# A nanobody against an RNA-binding S4 domain-containing protein

The surface covered by the binder lay near the N-terminus of the target, an RNA-binding S4 domain-containing protein. It comprised a strand, the loop that followed it and the end of a neighboring helix, and it mixed nonpolar side chains with charged and polar groups. The binder was a nanobody (VHH) of 125 residues.

Target sequence: MSNPEIEEIPIRDTMIRLGQLLKLANLVEDGVEATELIKNGLVKVNGEIDDRRGRQLHNGDTVTVNGQTVRVSAPQA

Starting nanobody: QVQLQESGGGLVQAGGSLRLSCTTSGFTSSPYRISWFRQAPGEEREFVGAIRVGSGRTDYADSVKGRFTISRDNAKNTFYLQMNSLKTEDTAVYYCAAALYVSLYDREPSAYDYWGQGTQVTVSS

Predicted starting complex, target first:
């Protein structure tokens, strides 16, 4: 059963990188925090730990950090 | 067709309070962020404050922090700007605006896709 209260983060492009998403969605204070959380294995993408700041996220991908989950909403061609 | 309509403007004495409303319609999905801007004659539009629709997180310009509060009535697709302790410097046309997408420049008017017509607020001394 999906979580109907997951916040959608609408982006203009078809892709956003993990570090940028954390900043834009206000899940971190700045890029230093984003990098530290990602490198320390504290961020999950689609339920799996991902330690790559440059991880590409597309429509429907989810990101979890600090107990908060958001979903990328991107235009489809 | 997306529409934003402000209401609640008027004349109020300094120190007084006023509540503006922004009624939204025509969105196929909820906007990401609703913001209030204001513009005095001869000035550029100035950011006042915003609410992130999904989370309810608010953001305010320093000049209005502690005096203005943004809230939402989920049942009516209406957003409010409660303005307390008004000053003559708050005199302006107030606009609500909607952004469909996240942006790093979300205090800039260019980040907003839709705008209301504005409502006049006049604060007399």
């Amino acid at each position: 059963m999906s979580n109907p209260e997951i916040e959608e983060i609408p982006i203009r492009d078809t892709m956003i990188r993990l570090g940028q998403l954390l900043k834009l969605a206000n899940l971190v204070e700045d890029g230093v925090e984003a990098t530290e959380l990602i490198k320390n294995g504290l961020v999950k993408v689609n339920g799996e730990i991902d330690d790559r700041r440059g991880r590409q996220l597309h429509n429907g991908d989810t990101v979890t950090v600090n107990g908060q989950t958001v979903r990328v909403s991107a235009p489809q061609a | 067709q997306v529409q934003l309509q402000e209401s609640g403007g008027g004349l109020v004495q300094a120190g007084g309070s006023l509540r503006l409303s922004c009624t939204t319609s025509g969105f196929t999905s909820s906007p990401y962020r609703i913001s209030w801007f204001r513009q005095a004659p001869g000035e550029e539009r100035e950011f006042v404050g915003a609410i992130r629709v999904g989370s309810g997180r608010t953001d305010y310009a320093d000049s209005v922090k502690g005096r203005f509060t943004i809230s939402r009535d989920n049942a009516k697709n209406t957003f409010y700007l409660q303005m307390n302790s008004l000053k003559t410097e708050d005199t302006a046309v107030y606009y609500c605006a909607a952004a469909l997408y996240v942006s790093l420049y979300d205090r800039e008017p260019s980040a907003y896709d839709y705008w209301g017509q504005g409502t006049q607020v006049t604060v007399s001394s």

All structures and outcomes were computed rather than measured, and may be mistaken. Numbering is sequential along each chain and follows no antibody scheme. Each variant was made by mutating the parent, the best nanobody up to that point, in its complementarity-determining regions (CDRs).

## 1. Ile34Val, Leu100Lys and Asp106Glu

Leu100 in CDR3 only grazed target Pro10, while Ile34 in CDR1 and Asp106 in CDR3 had no lasting contact with the target. The predicted verdict on the three mutations was that they destabilized binding.

No reliable bound structure emerged, and the parent was kept. The sparse original contacts did not explain the loss, although residues like these may help shape the binding loops.

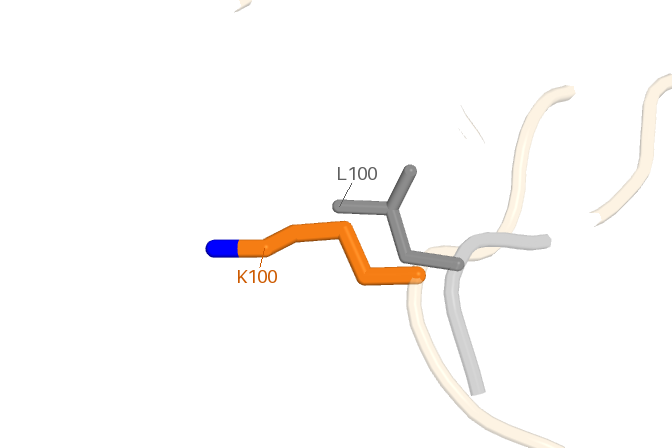
Leu100Lys, with the old side chain in gray and the new in orange; target residues, blue in the close-ups, are here too distant to be drawn. These views use one predicted model apiece and draw its polar contacts as dashes; the text goes by what most predictions agree on, which may be fewer bonds.

## 2. Tyr101Asp, Ser103Lys and Asp113Glu

In CDR3, Tyr101 lay against target Pro10, Ile11 and Arg12, Ser103 brushed target Leu24, and Asp113 formed a salt bridge with target Arg12. Carrying these mutations, the modelled complex appeared far less stable than that of the parent.

The variant could not be placed with confidence and was dropped. Exchanging a broad aromatic ring for a small carboxylate plausibly removed packing, but any of the mutations could have contributed.

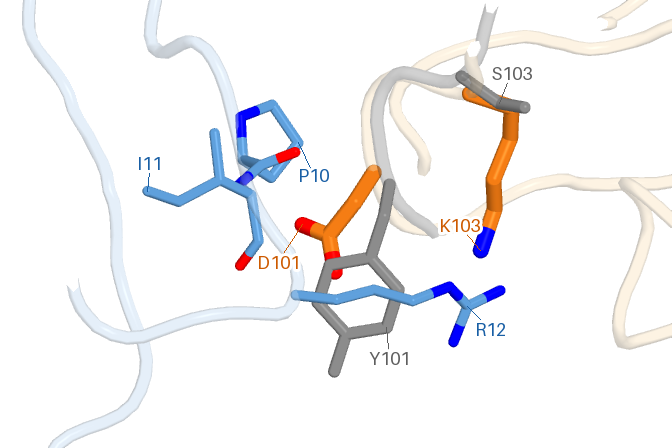
Tyr101Asp and Ser103Lys laid onto the parent's pose, with target Pro10, Ile11 and Arg12.

## 3. Arg52Glu, Leu104Phe and Asp113Gln

Arg52 in CDR2 formed a salt bridge with target Glu7, rested on target Ala25, and hydrogen-bonded to that residue's backbone and to target Asn26. In CDR3, Leu104 leaned on target Leu24 and Asp113 paired with target Arg12. The computed effect on binding was strongly unfavorable.

The bound geometry was uncertain, and the parent stood. Glu52 would bring a like charge toward target Glu7, and Gln113 would offer no countercharge to target Arg12, but the individual effects could not be separated.

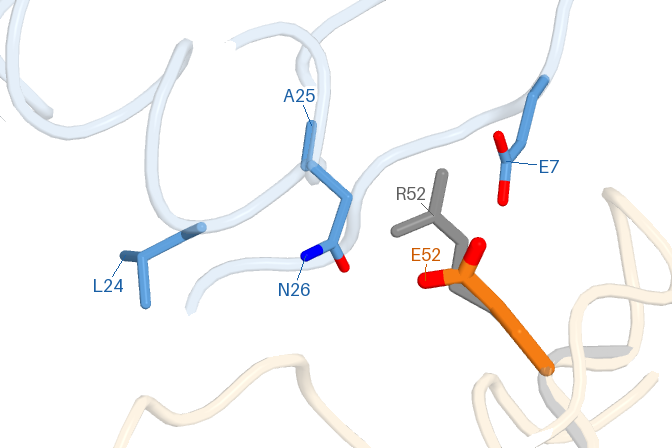
Arg52Glu laid onto the parent's pose, with target Glu7, Leu24, Ala25 and Asn26.

## 4. Tyr32Gln, Arg52Tyr and Arg57Tyr

Tyr32 in CDR1 covered target Pro10. In CDR2, Arg52 engaged target Glu7, Ala25 and Asn26, and Arg57 lay against that same asparagine. With these mutations, the prediction was that the nanobody might well bind much less avidly.

The variant had no well-defined pose and was set aside. It had lost both a ring beside the target proline and the positive charge of two arginines, and either loss may have mattered.

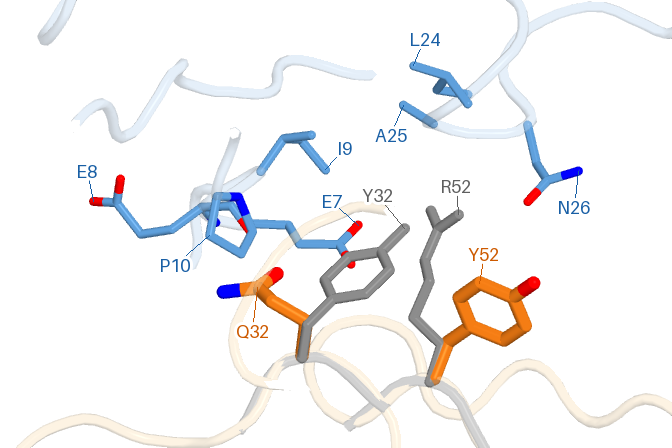
Arg52Tyr and Tyr32Gln laid onto the parent's pose, with target Glu7 to Pro10 and Leu24 to Asn26.

## 5. Asp113Leu

This mutation replaced only the CDR3 aspartate that formed the salt bridge with target Arg12. The variant was expected to bind more weakly than the parent.

Its contacts could not be assigned reliably, and it was not retained. Leucine is branched like aspartate but has neither its charge nor its hydrogen-bond acceptors, so the result suggested that the ion pair helped hold the complex together.

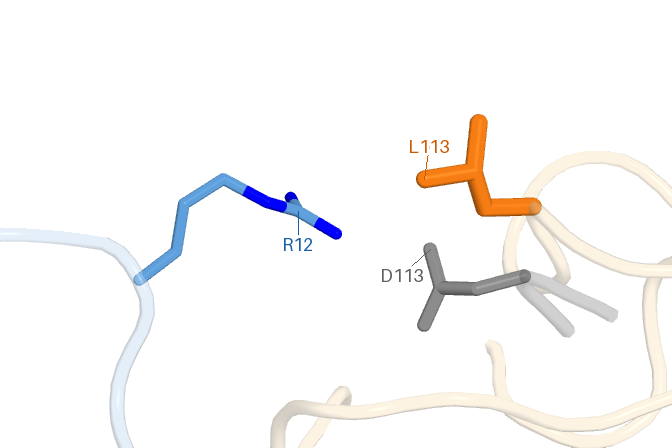
Asp113Leu, with target Arg12.

## 6. Gly54Ile, Arg57Ser and Tyr101Arg

Gly54 in CDR2 just reached target Glu7, Arg57 rested on target Asn26, and Tyr101 spanned target Pro10 to Arg12. As a variant of the parent, this was predicted to be a much weaker binder.

No convincing pose was found, and the parent remained. Arg101 may have been repelled by target Arg12, although added bulk at position 54 and a shorter side chain at position 57 were also possible causes.

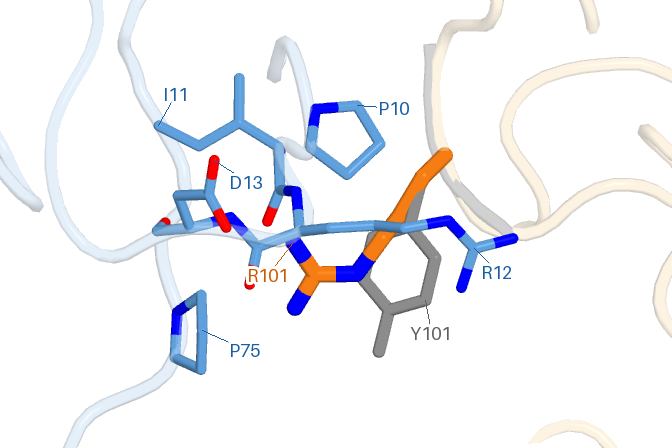
Tyr101Arg laid onto the parent's pose, with target Pro10 to Asp13 and Pro75.

## 7. Tyr32Arg, Leu100Ile and Ser103Gly

Tyr32 sat against target Pro10, while Leu100 and Ser103 made glancing contact with target Pro10 and Leu24, respectively. The computed verdict was a large destabilization of binding.

The variant lacked a dependable bound structure and was discarded. Arginine is probably a poorer partner for proline than an aromatic ring, and glycine may have loosened CDR3, but neither effect was isolated.

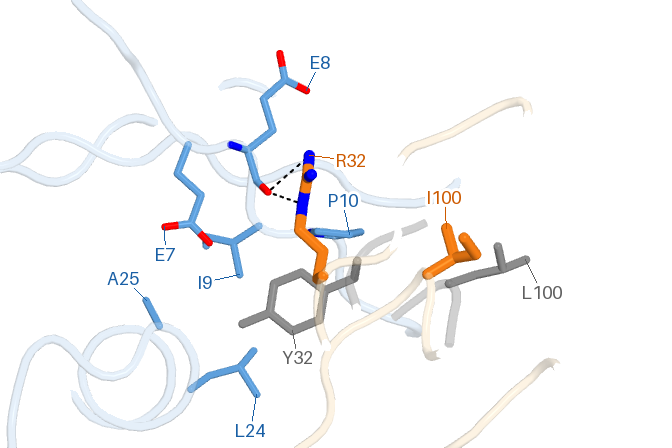
Tyr32Arg and Leu100Ile, with target Glu7 to Pro10, Leu24 and Ala25.

## 8. Leu104Phe

Leu104 in CDR3 met the target helix at Leu24. Carrying Leu104Phe alone, the modelled complex appeared more stable than that of the parent.

Phe104 kept the contact with target Leu24 and extended it to target Lys23. The larger, flat ring probably covered more of the helix, where the methylene groups of a lysine can serve as nonpolar surface. In hindsight, the loss in variant 3 likely arose from the accompanying mutations. This variant became the parent.

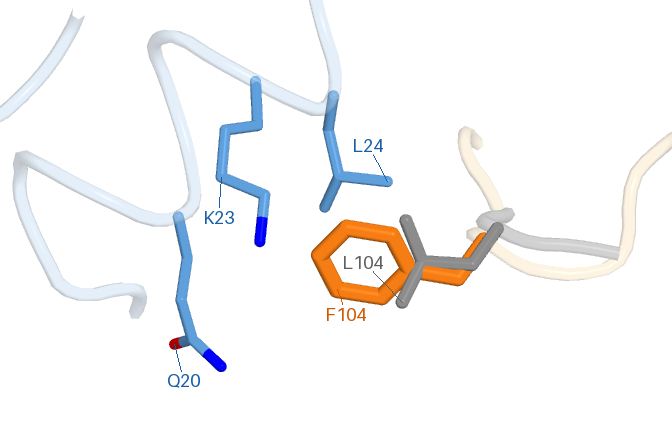
Leu104Phe, with target Gln20, Lys23 and Leu24.

## 9. Tyr32Ile, Gly54Tyr and Leu100Trp

Tyr32 was packed against target Pro10, whereas Gly54 only skimmed target Glu7 and Leu100 the proline. With these mutations, the modelling indicated that the nanobody might well bind far less avidly.

Its placement was unresolved, and the Phe104 parent was kept. Large rings at positions 54 and 100 may have crowded the interface, while isoleucine removed the flat face at position 32.

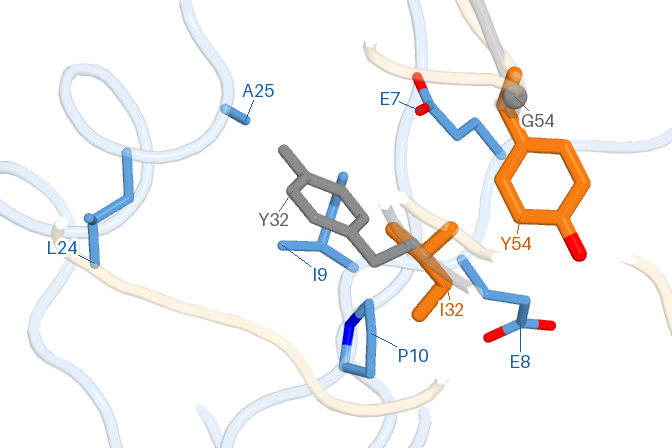
Tyr32Ile and Gly54Tyr laid onto the parent's pose, with target Glu7 to Pro10, Leu24 and Ala25.

## 10. Tyr32Trp, Arg52His and Ser103Met

These mutations altered the ring on target Pro10, the arginine that reached target Glu7, Ala25 and Asn26, and the serine at the edge of target Leu24. The variant was expected to bind much more weakly than the parent.

It gave no trustworthy pose and was dropped. Histidine, shorter than arginine and mostly neutral, was unlikely to reproduce its polar contacts, and the greater size of Trp32 and Met103 may have added to the cost.

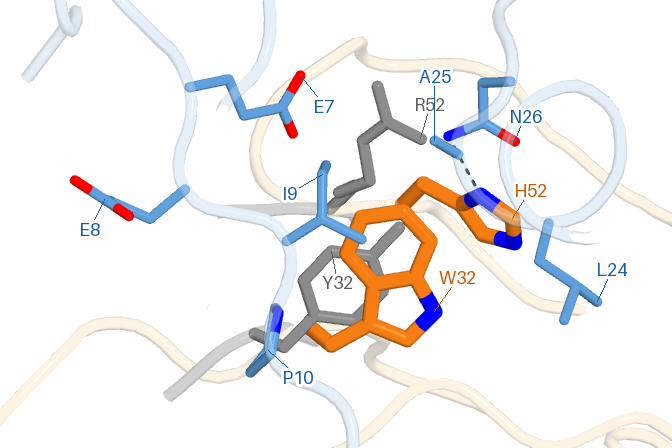
Tyr32Trp and Arg52His, with target Glu7 to Pro10 and Leu24 to Asn26.

## 11. Arg52Gly

Glycine removed the CDR2 side chain that linked Glu7 on the target strand with Ala25 and Asn26 at the end of the target helix. Relative to the parent, Arg52Gly was a weaker binder in the prediction.

Gly52 made no persistent contact, although binder Val102 gained packing against target Pro10. That gain apparently did not make up for the arginine's interactions, and the parent was retained.

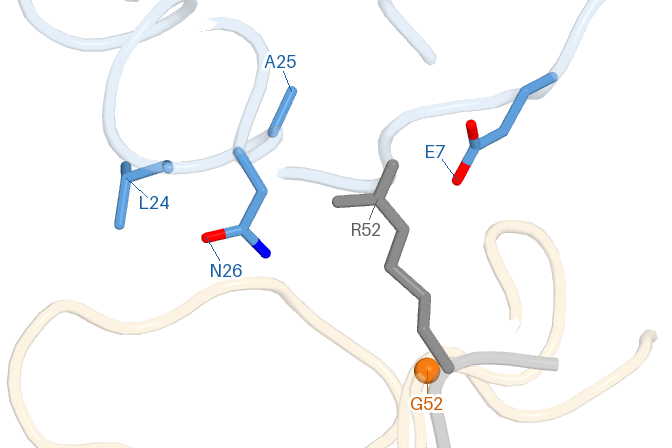
Arg52Gly, with target Glu7, Leu24, Ala25 and Asn26.

## 12. Arg52Leu

Here a sizeable nonpolar side chain replaced the same arginine, the partner of target Glu7, Ala25 and Asn26. The mutation was predicted to be destabilizing for binding.

Leu52 found no steady hold on the target and was not adopted. Together with the glycine result, this implied that bulk alone was insufficient and that the site called for reach and hydrogen-bond donors.

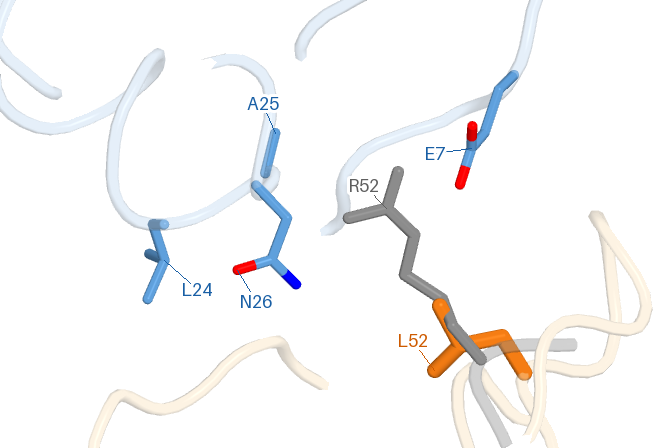
Arg52Leu, with target Glu7, Leu24, Ala25 and Asn26.

## 13. Val102Phe

Val102 in CDR3 nestled among target Ile9, Ile11 and Leu24, and its backbone hydrogen-bonded to that of target Pro10. Carrying Val102Phe, the computed complex appeared far less stable than the parent's.

The binder could no longer be positioned reliably, and the mutation was rejected. A residue held by a backbone hydrogen bond has little freedom to retreat, so the phenyl ring was probably too large for the space between strand and helix.

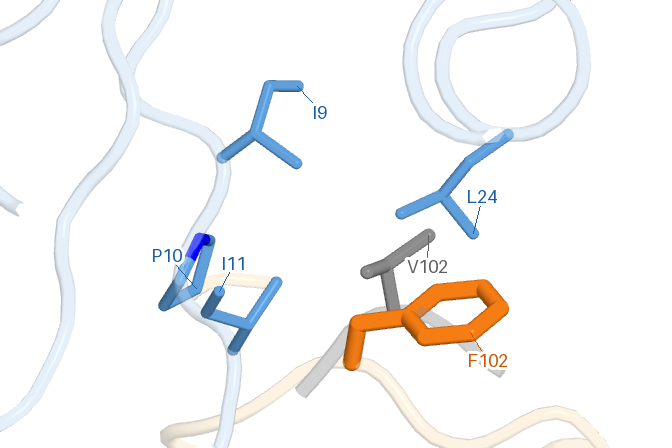
Val102Phe, with target Ile9, Pro10, Ile11 and Leu24.

## 14. Tyr101Trp

The ring of Tyr101 lay across target Pro10, Ile11 and Arg12, where the strand gave way to a loop. The predicted effect of Tyr101Trp on binding was unfavorable.

Trp101 touched the same target residues, so the contacts did not explain the difference. The larger indole may have fitted less comfortably. Tyrosine was kept.

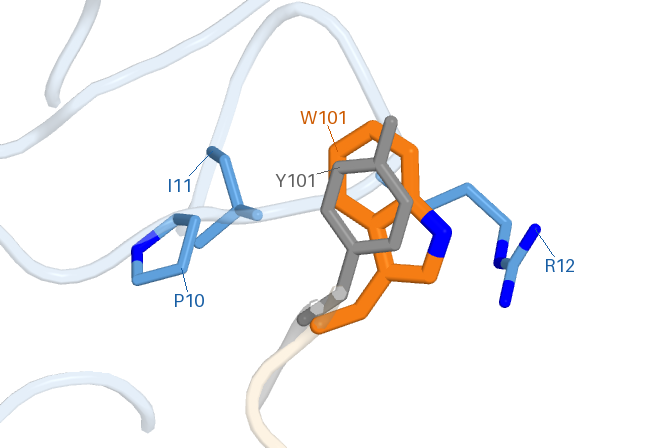
Tyr101Trp, with target Pro10, Ile11 and Arg12.

## 15. Tyr105Asn

Tyr105 followed Phe104 in CDR3 but had no sustained contact with the target. With Tyr105Asn, the nanobody was predicted to bind about as avidly as before.

Asn105 likewise stayed out of the interface, which probably explained why a small amide could stand in for an aromatic ring. The mutation offered no clear advantage and was not carried forward.

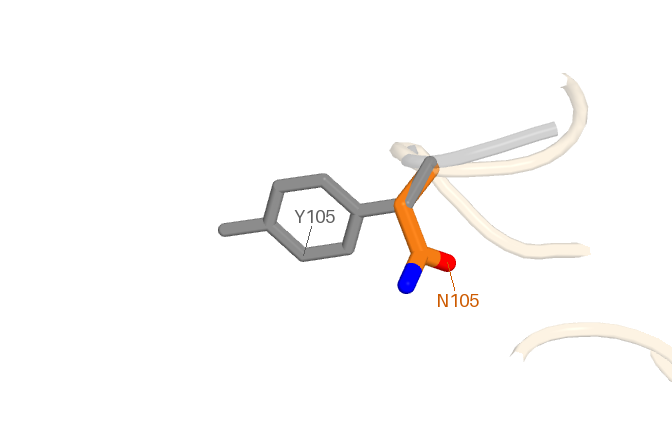
Tyr105Asn, with no target residue near enough to be drawn.

## 16. Tyr101Asp

Aspartate replaced the tyrosine that covered target Pro10, Ile11 and Arg12, this time without other mutations. The variant was expected to bind far more weakly than the parent.

No credible pose resulted, and the parent stood. Any attraction to target Arg12 apparently could not replace the ring's packing, and a carboxylate would be costly to desolvate beside proline and isoleucine. This mutation alone might have sufficed for the loss in variant 2.

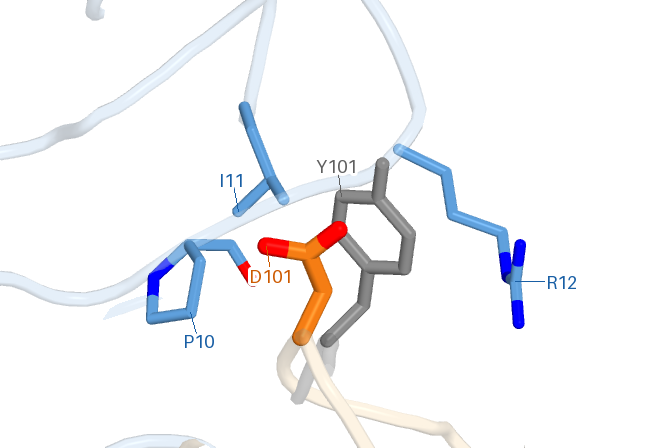
Tyr101Asp laid onto the parent's pose, with target Pro10, Ile11 and Arg12.

## 17. Tyr32Phe, Arg33Ser and Val102Ala

In CDR1, Tyr32 rested on target Pro10 and Arg33 had no regular target partner. Val102 touched target Ile9, Ile11 and Leu24 and shared a backbone hydrogen bond with target Pro10. As a variant of the parent, this was predicted to be a much stronger binder.

Phe32 met target Ile9 as well as Pro10, while Ser33 made no steady contact. Ala102 preserved the backbone hydrogen bond and the contact with target Leu24, but gave up the isoleucines. Losing the hydroxyl may have suited the ring to the nonpolar strand, alanine may have eased a tight fit, and serine may have acted through loop shape. None could be credited separately, and all three passed into the new parent.

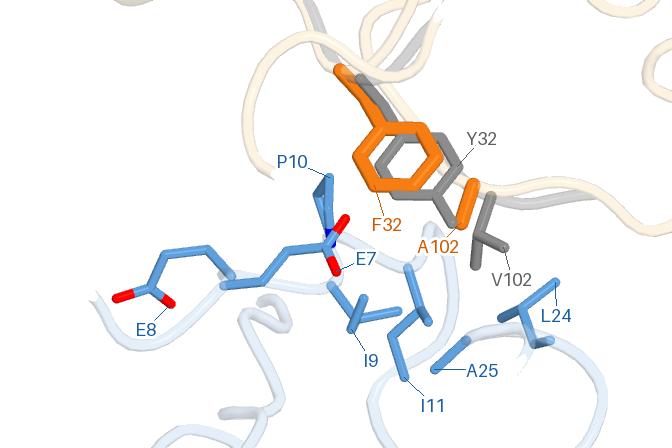
Val102Ala and Tyr32Phe, with target Glu7 to Ile11, Leu24 and Ala25.

## 18. Arg52Ile

In the new parent, Arg52 had exchanged its earlier contacts for a hydrogen bond to the backbone of target Leu24. The computed verdict on Arg52Ile was that it destabilized binding.

Ile52 merely grazed target Glu7, and arginine was kept. Since this parent lacked the salt bridge to that glutamate, the arginine's value probably lay at least partly in reaching the end of the target helix, where backbone carbonyls are free to accept hydrogen bonds.

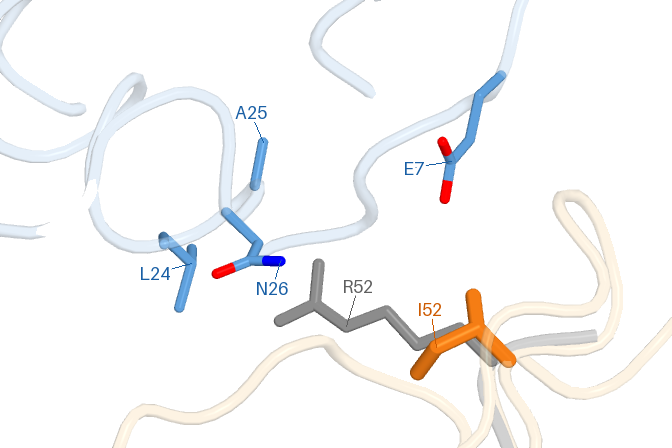
Arg52Ile, with target Glu7, Leu24, Ala25 and Asn26.

## The final design and the target's preferences

The best design was variant 17, which carried Tyr32Phe, Arg33Ser, Val102Ala and Leu104Phe. It was predicted to bind far better than the starting nanobody, and its interface was modelled with moderate confidence.

Final nanobody: QVQLQESGGGLVQAGGSLRLSCTTSGFTSSPFSISWFRQAPGEEREFVGAIRVGSGRTDYADSVKGRFTISRDNAKNTFYLQMNSLKTEDTAVYYCAAALYASFYDREPSAYDYWGQGTQVTVSS

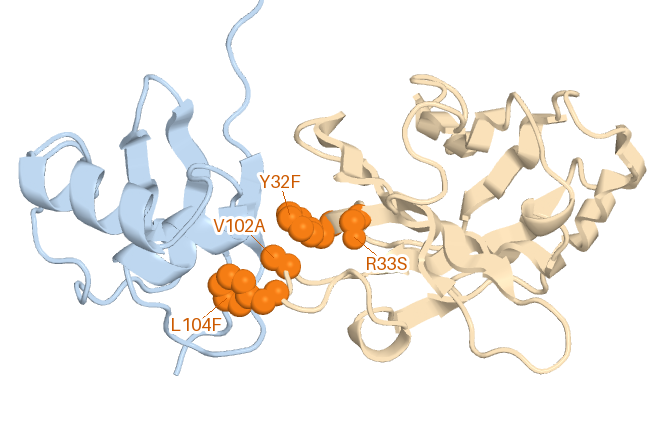
The whole final complex, with the target in pale blue, the binder in pale orange and the side chains that differ from the start as orange spheres.

The predictions favored a binder with aromatic rings on both the strand region and the helix. Phe32 covered target Ile9 and Pro10, Tyr101 spanned target Pro10 to Arg12, and Phe104 lay against target Gln20, Lys23 and Leu24. Position 102 suited a small nonpolar residue whose backbone could pair with target Pro10. Single mutations supported the choices at positions 101 and 104, whereas Phe32 and Ala102 were favored only as a set with Ser33.

Around this core, the predictions favored a long hydrogen-bond donor, arginine, at position 52 and an acidic residue, aspartate, at position 113 opposite target Arg12. Binder Arg57 stayed against target Asn26, though its contribution was never isolated. The changes to avoid, on this computed evidence, were a bulky ring at position 102, a charge or a larger ring at 101, glycine or an aliphatic side chain at 52, and loss of the negative charge at 113.